Engineer: The target is the bacterial enzyme 2-amino-4-hydroxy-6-hydroxymethyldihydropteridine pyrophosphokinase. The site is a patch of helical surface bordered by loops.

Target sequence: MPTAYINIGSNQGDRRANIARAVALIADTLNVKPQLSSAIESEPWGYNSDSPYLNIGLVFDTRLSPEALLDVLLSIERYISPASHRKPDGSYADRLIDIDLIAYGDTAIDMTLTPAGNSLTLPHPRMHLREFVLLPMLRLAPEWTHPVTGLTPADMLHQL

Starting minibinder, 64 residues: DEREQARAGLRALLKLGLRAGLNKNPDPEEVLEEVIDELAEKHSKRSSFTKEEVKEMLREIAAQ

The predicted pose of the binder on its target:
């Protein structure tokens, strides 16, 4: 059974409550017992965020295909944050939660569409740039290797 | 097989949809069949499963 690696982030409202709600919905909806990392707090970049991001890593085994899994994860994200409207200045309103599928076993997928029309690339194309993704993954899966680059989470952290 | 994986994926989406549809009403029992019918119509149009197959999945979920 493949292992899914997820990152959940929040920078709005009660960040811990938002993340806990997302974890509970994932566990219940998918009938899984996820393992969690400790939380990582990041300073906001410039003045574009109301508060720092809080992120966790999440791992579980699943029978779902990576396409079906992504569709469920994004449906949960939208369920928690249903109002994603443009602000009067043309920007999008901030979400309460971000749920990202980081990796799915050793699967590599280069830009495909899921049944619900969501774009899927695995491993996440920007994971190597993100300390808030790599630190949780180092804790949860230190021996995981990127199927394209061969790098571990520790290797990618050293290249930051 | 592909059909079993598609069923499992659809079942997860239906579980979330049922939770959402029932949570809108203080008496879930009063709206259950309406919510099932609406979800089955929506999801059968987007899958290889018939409306009746989707209704069966929803009733199984609701019985849990």

How do they meet?

Analyst: Through the binder's first helix. Its A12 and L13 rest on target V72, L16 lies against S75 and I76, and A20 and N23 meet Y79. Binder K15 and R19 form salt bridges with target D28. Every structure and binding outcome here is computed, and none is measured.

Engineer: Is N23E+K42E likely to harm binding?

Analyst: No, it is likely very beneficial. Binder E23 keeps the hydrogen bond to target Y79 and adds packing against it, while binder Q5 gains a hydrogen bond to the backbone of target R63. Position 42, on the second helix, has no lasting contact either way. That points toward E23, though the replacements are not separated. Both enter the current lead.

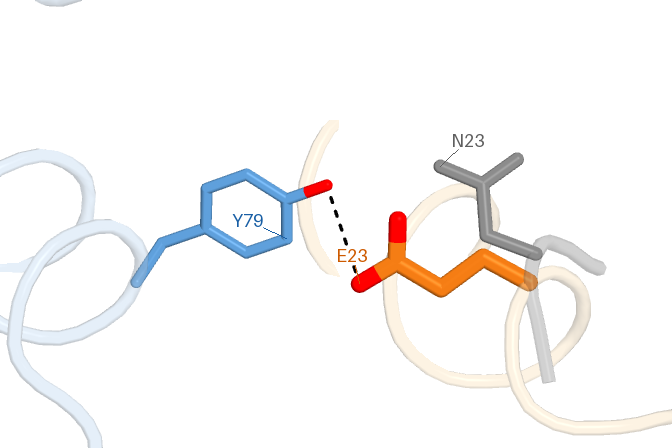
N23E beside target Y79, with the old side chain gray, the new one orange and target residues blue. Here and below, any dashes link polar atoms that lie close in one sampled model; the text goes by what most predictions agree on, which may be fewer bonds.

Engineer: Does Q5D+L16E reduce the binder's hold on the target?

Analyst: Yes, the predicted hold is greatly reduced, and no reliable bound arrangement emerges. In the current lead, Q5 bonds to the target backbone and L16 nestles against target S75, I76 and Y79. Burying a charge in place of that leucine is plausibly costly, but either replacement could contribute.

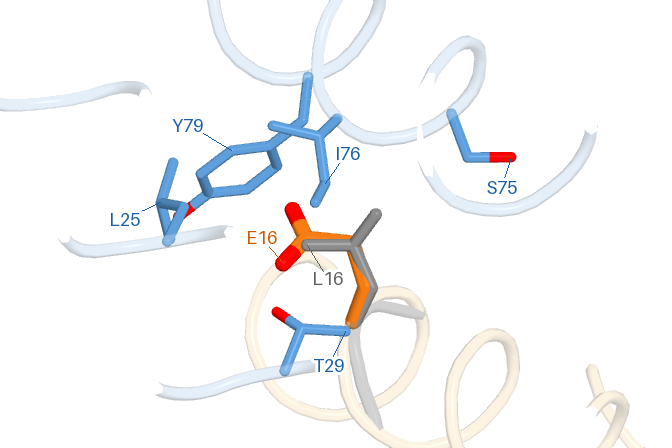
L16E laid onto the current lead's pose, near target S75, I76 and Y79.

Engineer: Does A12E improve complementarity at the interface?

Analyst: No, predicted binding worsens sharply. Binder A12 sits directly on target V72, and the candidate cannot be placed with confidence. Glutamate is probably too large and polar for a spot that suits a methyl group.

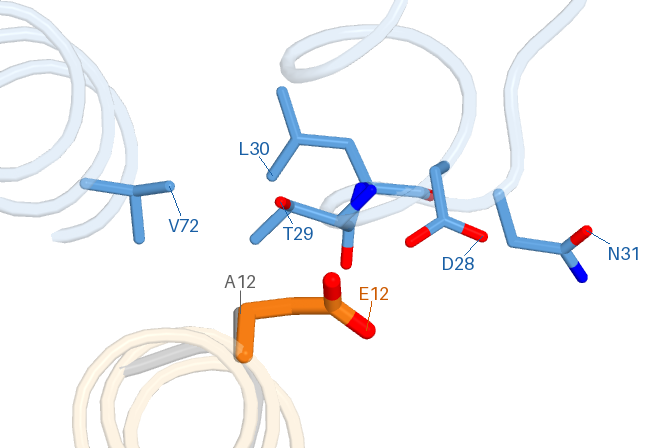
A12E overlaid on the current lead's pose, near target T29, L30 and V72.

Engineer: Is A8L+K15L likely to be harmful?

Analyst: Yes, likely very harmful. Binder position 8 goes from grazing target L64 to leaning on R63. Binder L15 reaches target T29 but gives up lysine's salt bridge, backbone hydrogen bond and packing with D28. Binder L16 also trades target Y79 for T29. Losing the D28 interactions looks expensive, although this pair alone cannot assign blame.

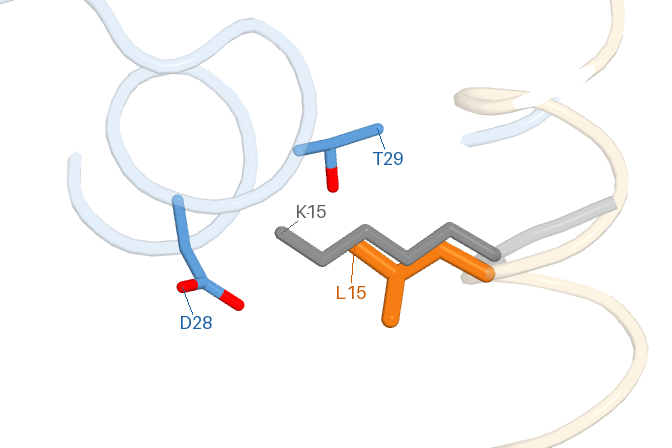
K15L with target D28 and T29.

Engineer: Does Q5I loosen the hold?

Analyst: No, the modelled hold is about the same. Isoleucine cannot make glutamine's side-chain hydrogen bond to the backbone of target R63, and it only brushes S65. That bond seems dispensable here. The current lead keeps Q5.

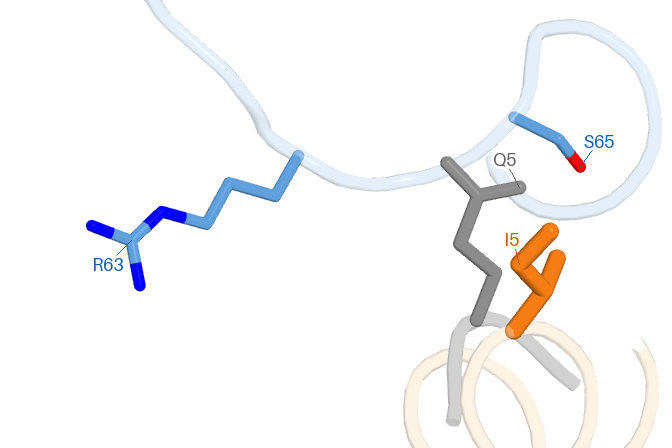
Q5I with target R63 and S65.

Engineer: Does A12T give a better fit?

Analyst: No, computed binding is far worse, with no dependable placement on the target. Threonine is only modestly larger than alanine, but it branches close to the backbone and carries a hydroxyl. The space against target V72 may be too tight even for that.

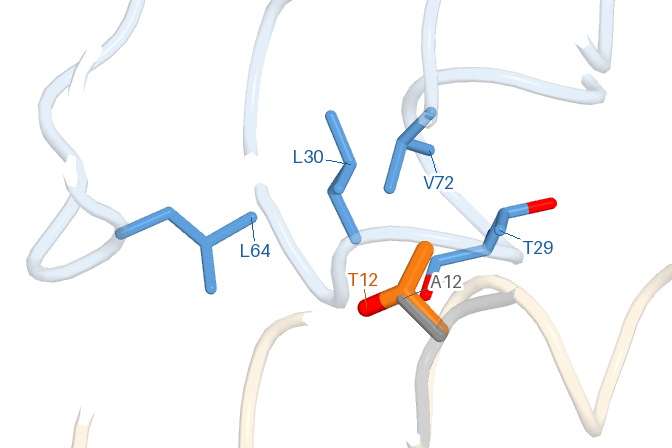
A12T laid onto the current lead's pose, among target T29, L30, L64 and V72.

Engineer: Is L16A likely to hurt binding?

Analyst: Yes, a large loss is predicted, and the binder's position becomes uncertain. Alanine lacks the reach that lets leucine cover target S75, I76 and Y79. Since no charge is introduced, this suggests that position 16 needs the nonpolar bulk itself.

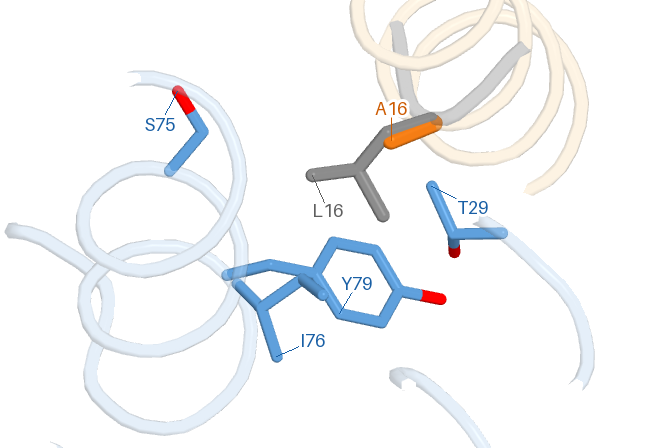
L16A overlaid on the current lead's pose, near target T29, S75, I76 and Y79.

Engineer: Does A8L alone reduce the hold?

Analyst: No, the predicted hold becomes firmer, and L8 joins the current lead. Where alanine hardly reaches target L64, leucine lies against R63, whose long side chain offers nonpolar surface. Binder Q5 gains a hydrogen bond to the backbone of target S65, and binder R46, on the second helix, gains a salt bridge with target D71. This also implicates K15L in the large loss with A8L+K15L.

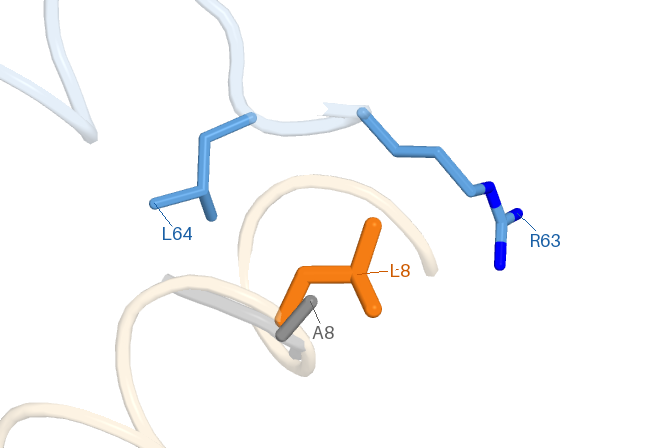
A8L with target R63 and L64.

Engineer: Does A12K improve complementarity?

Analyst: No, modelled binding worsens greatly, and no trustworthy complex emerges. In the current lead, A12 fits against both target T29 and V72. Lysine fares poorly just as glutamate and threonine do, so crowding is a likelier explanation than the sign of the charge.

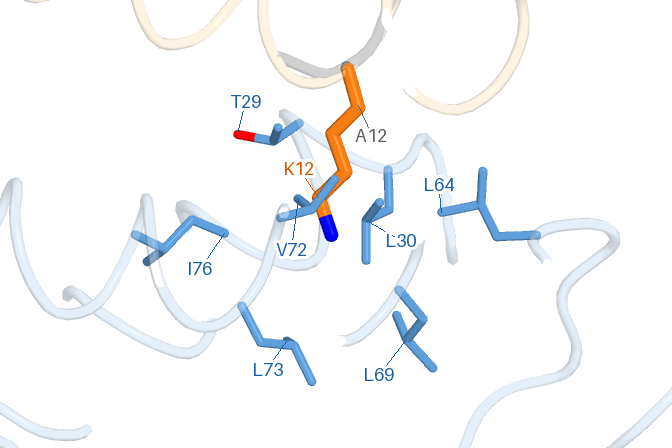
A12K laid onto the current lead's pose, among target T29, L30, L64, V72 and I76.

Engineer: Is L8E likely to damage binding?

Analyst: Yes, likely severely. Leucine's packing against target R63 gives way to faint contact with R63 and L64, with no salt bridge despite the opposite charges. Binder Q5 loses its bond to target S65, and binder R46 loses target D71 and A116. This spot appears to reward nonpolar contact over charge pairing.

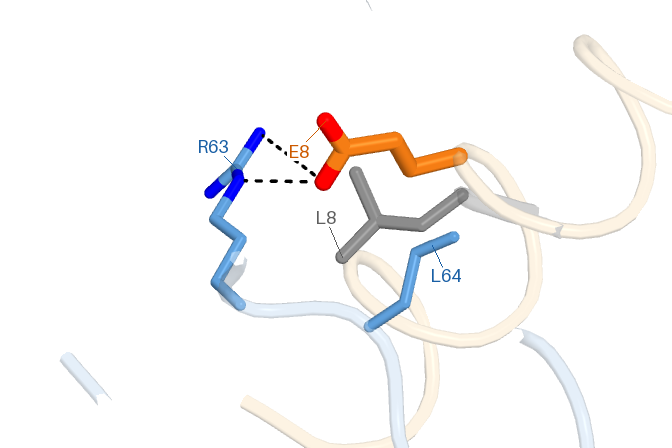
L8E with target R63 and L64.

Engineer: Does E23Q weaken the hold?

Analyst: Yes, the expected hold is reduced. Glutamine retains the hydrogen bond to target Y79 but loses the packing, resembling the starting asparagine. Glutamine and glutamate are nearly the same size, so the charged group may help seat the side chain against the tyrosine.

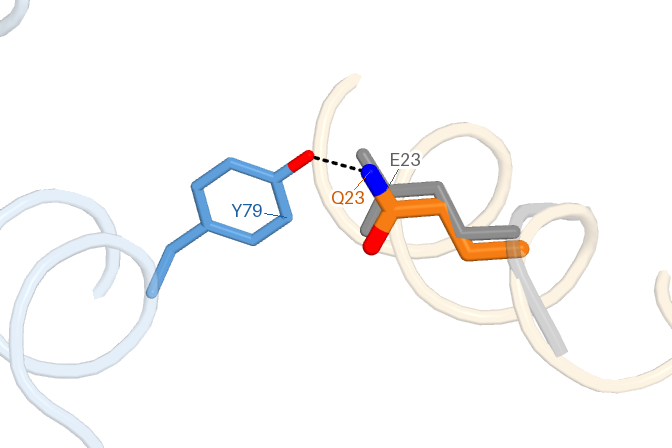
E23Q with target Y79.

Engineer: Does L13R+E23W make the surfaces match better?

Analyst: No, predicted binding is much worse. Binder L13 rests on target V72, whereas arginine merely skims D71, V72 and S75. Binder W23 loses glutamate's interactions with target Y79 and finds no stable partner. Binder R46 also lets go of target D71 and A116. New packing by binder Q5 and K15 apparently cannot compensate, and neither replacement can be singled out.

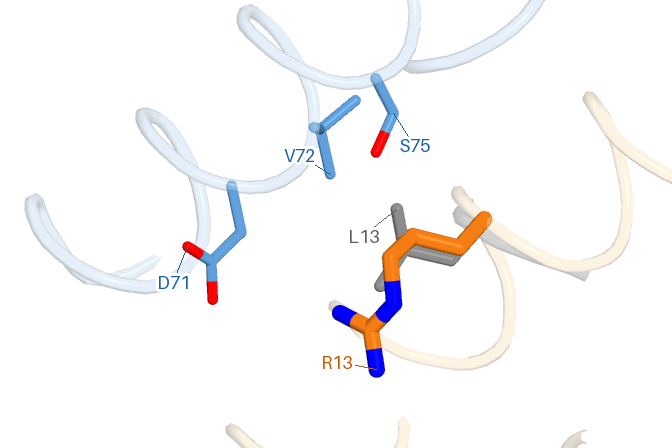
L13R with target D71, V72 and S75.

Engineer: Is G9E likely to be harmful?

Analyst: No, likely beneficial, and E9 enters the current lead. Glycine scarcely meets target L64, A68 and V72, while glutamate settles against A68 and D71. Binder Q5 adds packing with target L64. However, E9 puts a negative charge near target D71, and binder K15 loses its salt bridge to target D28. Filling the gap, perhaps with a steadier helix once glycine is gone, may outweigh those costs.

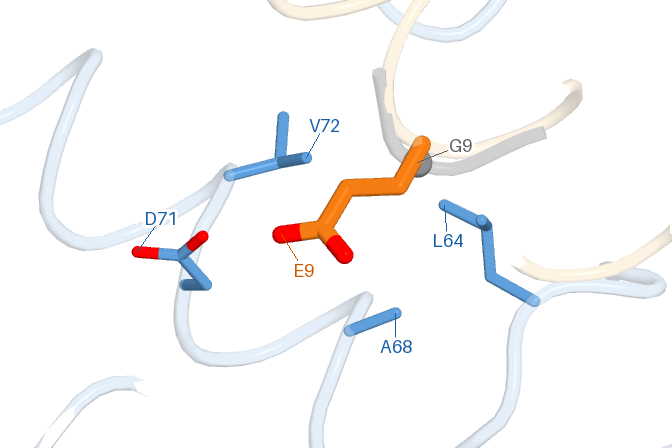
G9E with target L64, A68, D71 and V72.

Engineer: Does L8K reduce how well the binder holds on?

Analyst: Yes, the computed hold falls steeply, leaving no convincing bound position. L8 in the current lead lies against target R63 and L64. Lysine may be repelled by that arginine, but glutamate also does badly here, so losing leucine's nonpolar surface is the likely common cause.

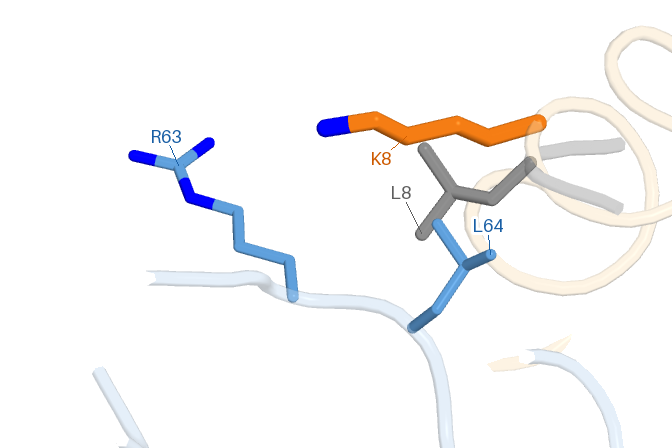
L8K overlaid on the current lead's pose, beside target R63 and L64.

Engineer: Does A12D improve the fit at the interface?

Analyst: No, binding is predicted to be far worse, and the candidate has no reliable placement. Aspartate would push a carboxylate into the space alanine occupies against target T29 and V72. That fits the picture of a tight spot with little room for larger, polar groups.

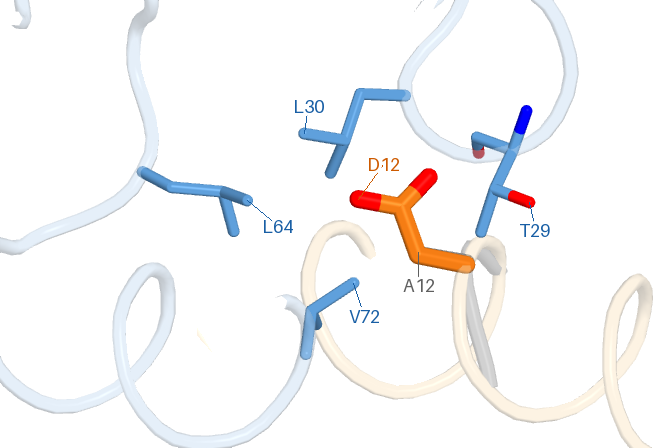
A12D laid onto the current lead's pose, among target T29, L30, L64 and V72.

Engineer: Is E9M likely to harm binding?

Analyst: Yes, likely harmful. Methionine keeps contact with target A68 and exchanges D71 for P115. The like-charge pairing disappears, but binder R46 loses its salt bridge to target D71 and its packing with P115 and A116. Methionine may be displacing that arginine from the loop. E9 stays.

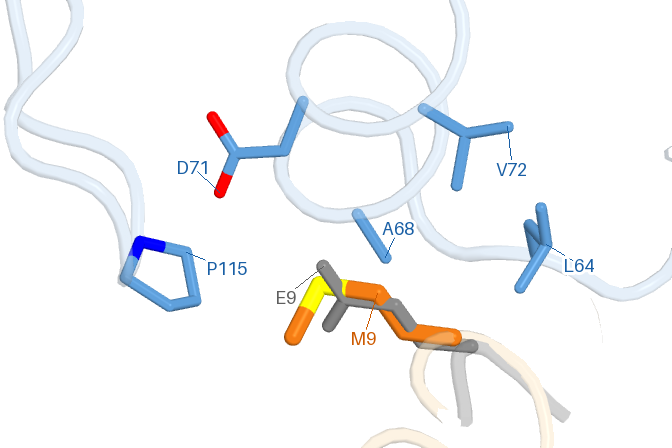
E9M with target A68, D71 and P115.

Engineer: Which design comes out best overall?

Analyst: The one carrying A8L+G9E+N23E+K42E. Its predicted binding is far better than the starting design's, and its interface is modelled with confidence.

Final sequence: DEREQARLELRALLKLGLRAGLEKNPDPEEVLEEVIDELAEEHSKRSSFTKEEVKEMLREIAAQ

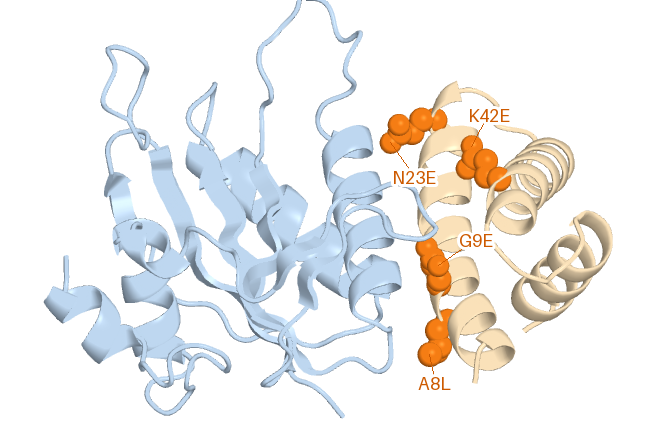
The whole final complex, with the target pale blue, the binder pale orange and the side chains of A8L+G9E+N23E+K42E as orange spheres.

Engineer: What does this target want from a binder?

Analyst: The predictions favor a helix with a nonpolar center whose side chains are sized to the surface. That means a small alanine at binder position 12 against target T29 and V72, a leucine at 16 across target S75, I76 and Y79, and a leucine at 8 on target R63 and L64. Binder L13 and A20 extend that face, though neither is examined alone.

Around the center, they favor charged residues: binder K15 and R19 by target D28, E23 on target Y79, and E9 against target A68 and D71. Binder E4 pairs with target R63, and R46 reaches from the second helix to target D71, P115 and A116. Binder position 5 accepts either glutamine or isoleucine.

On the binder, the predictions argue against larger polar or charged residues at 12, shrinking 16, either charge at 8, leucine at 15, glutamine at 23 and methionine at 9. They also favor leaving R46 undisturbed, since every candidate that loses its salt bridge to the target is expected to bind less well.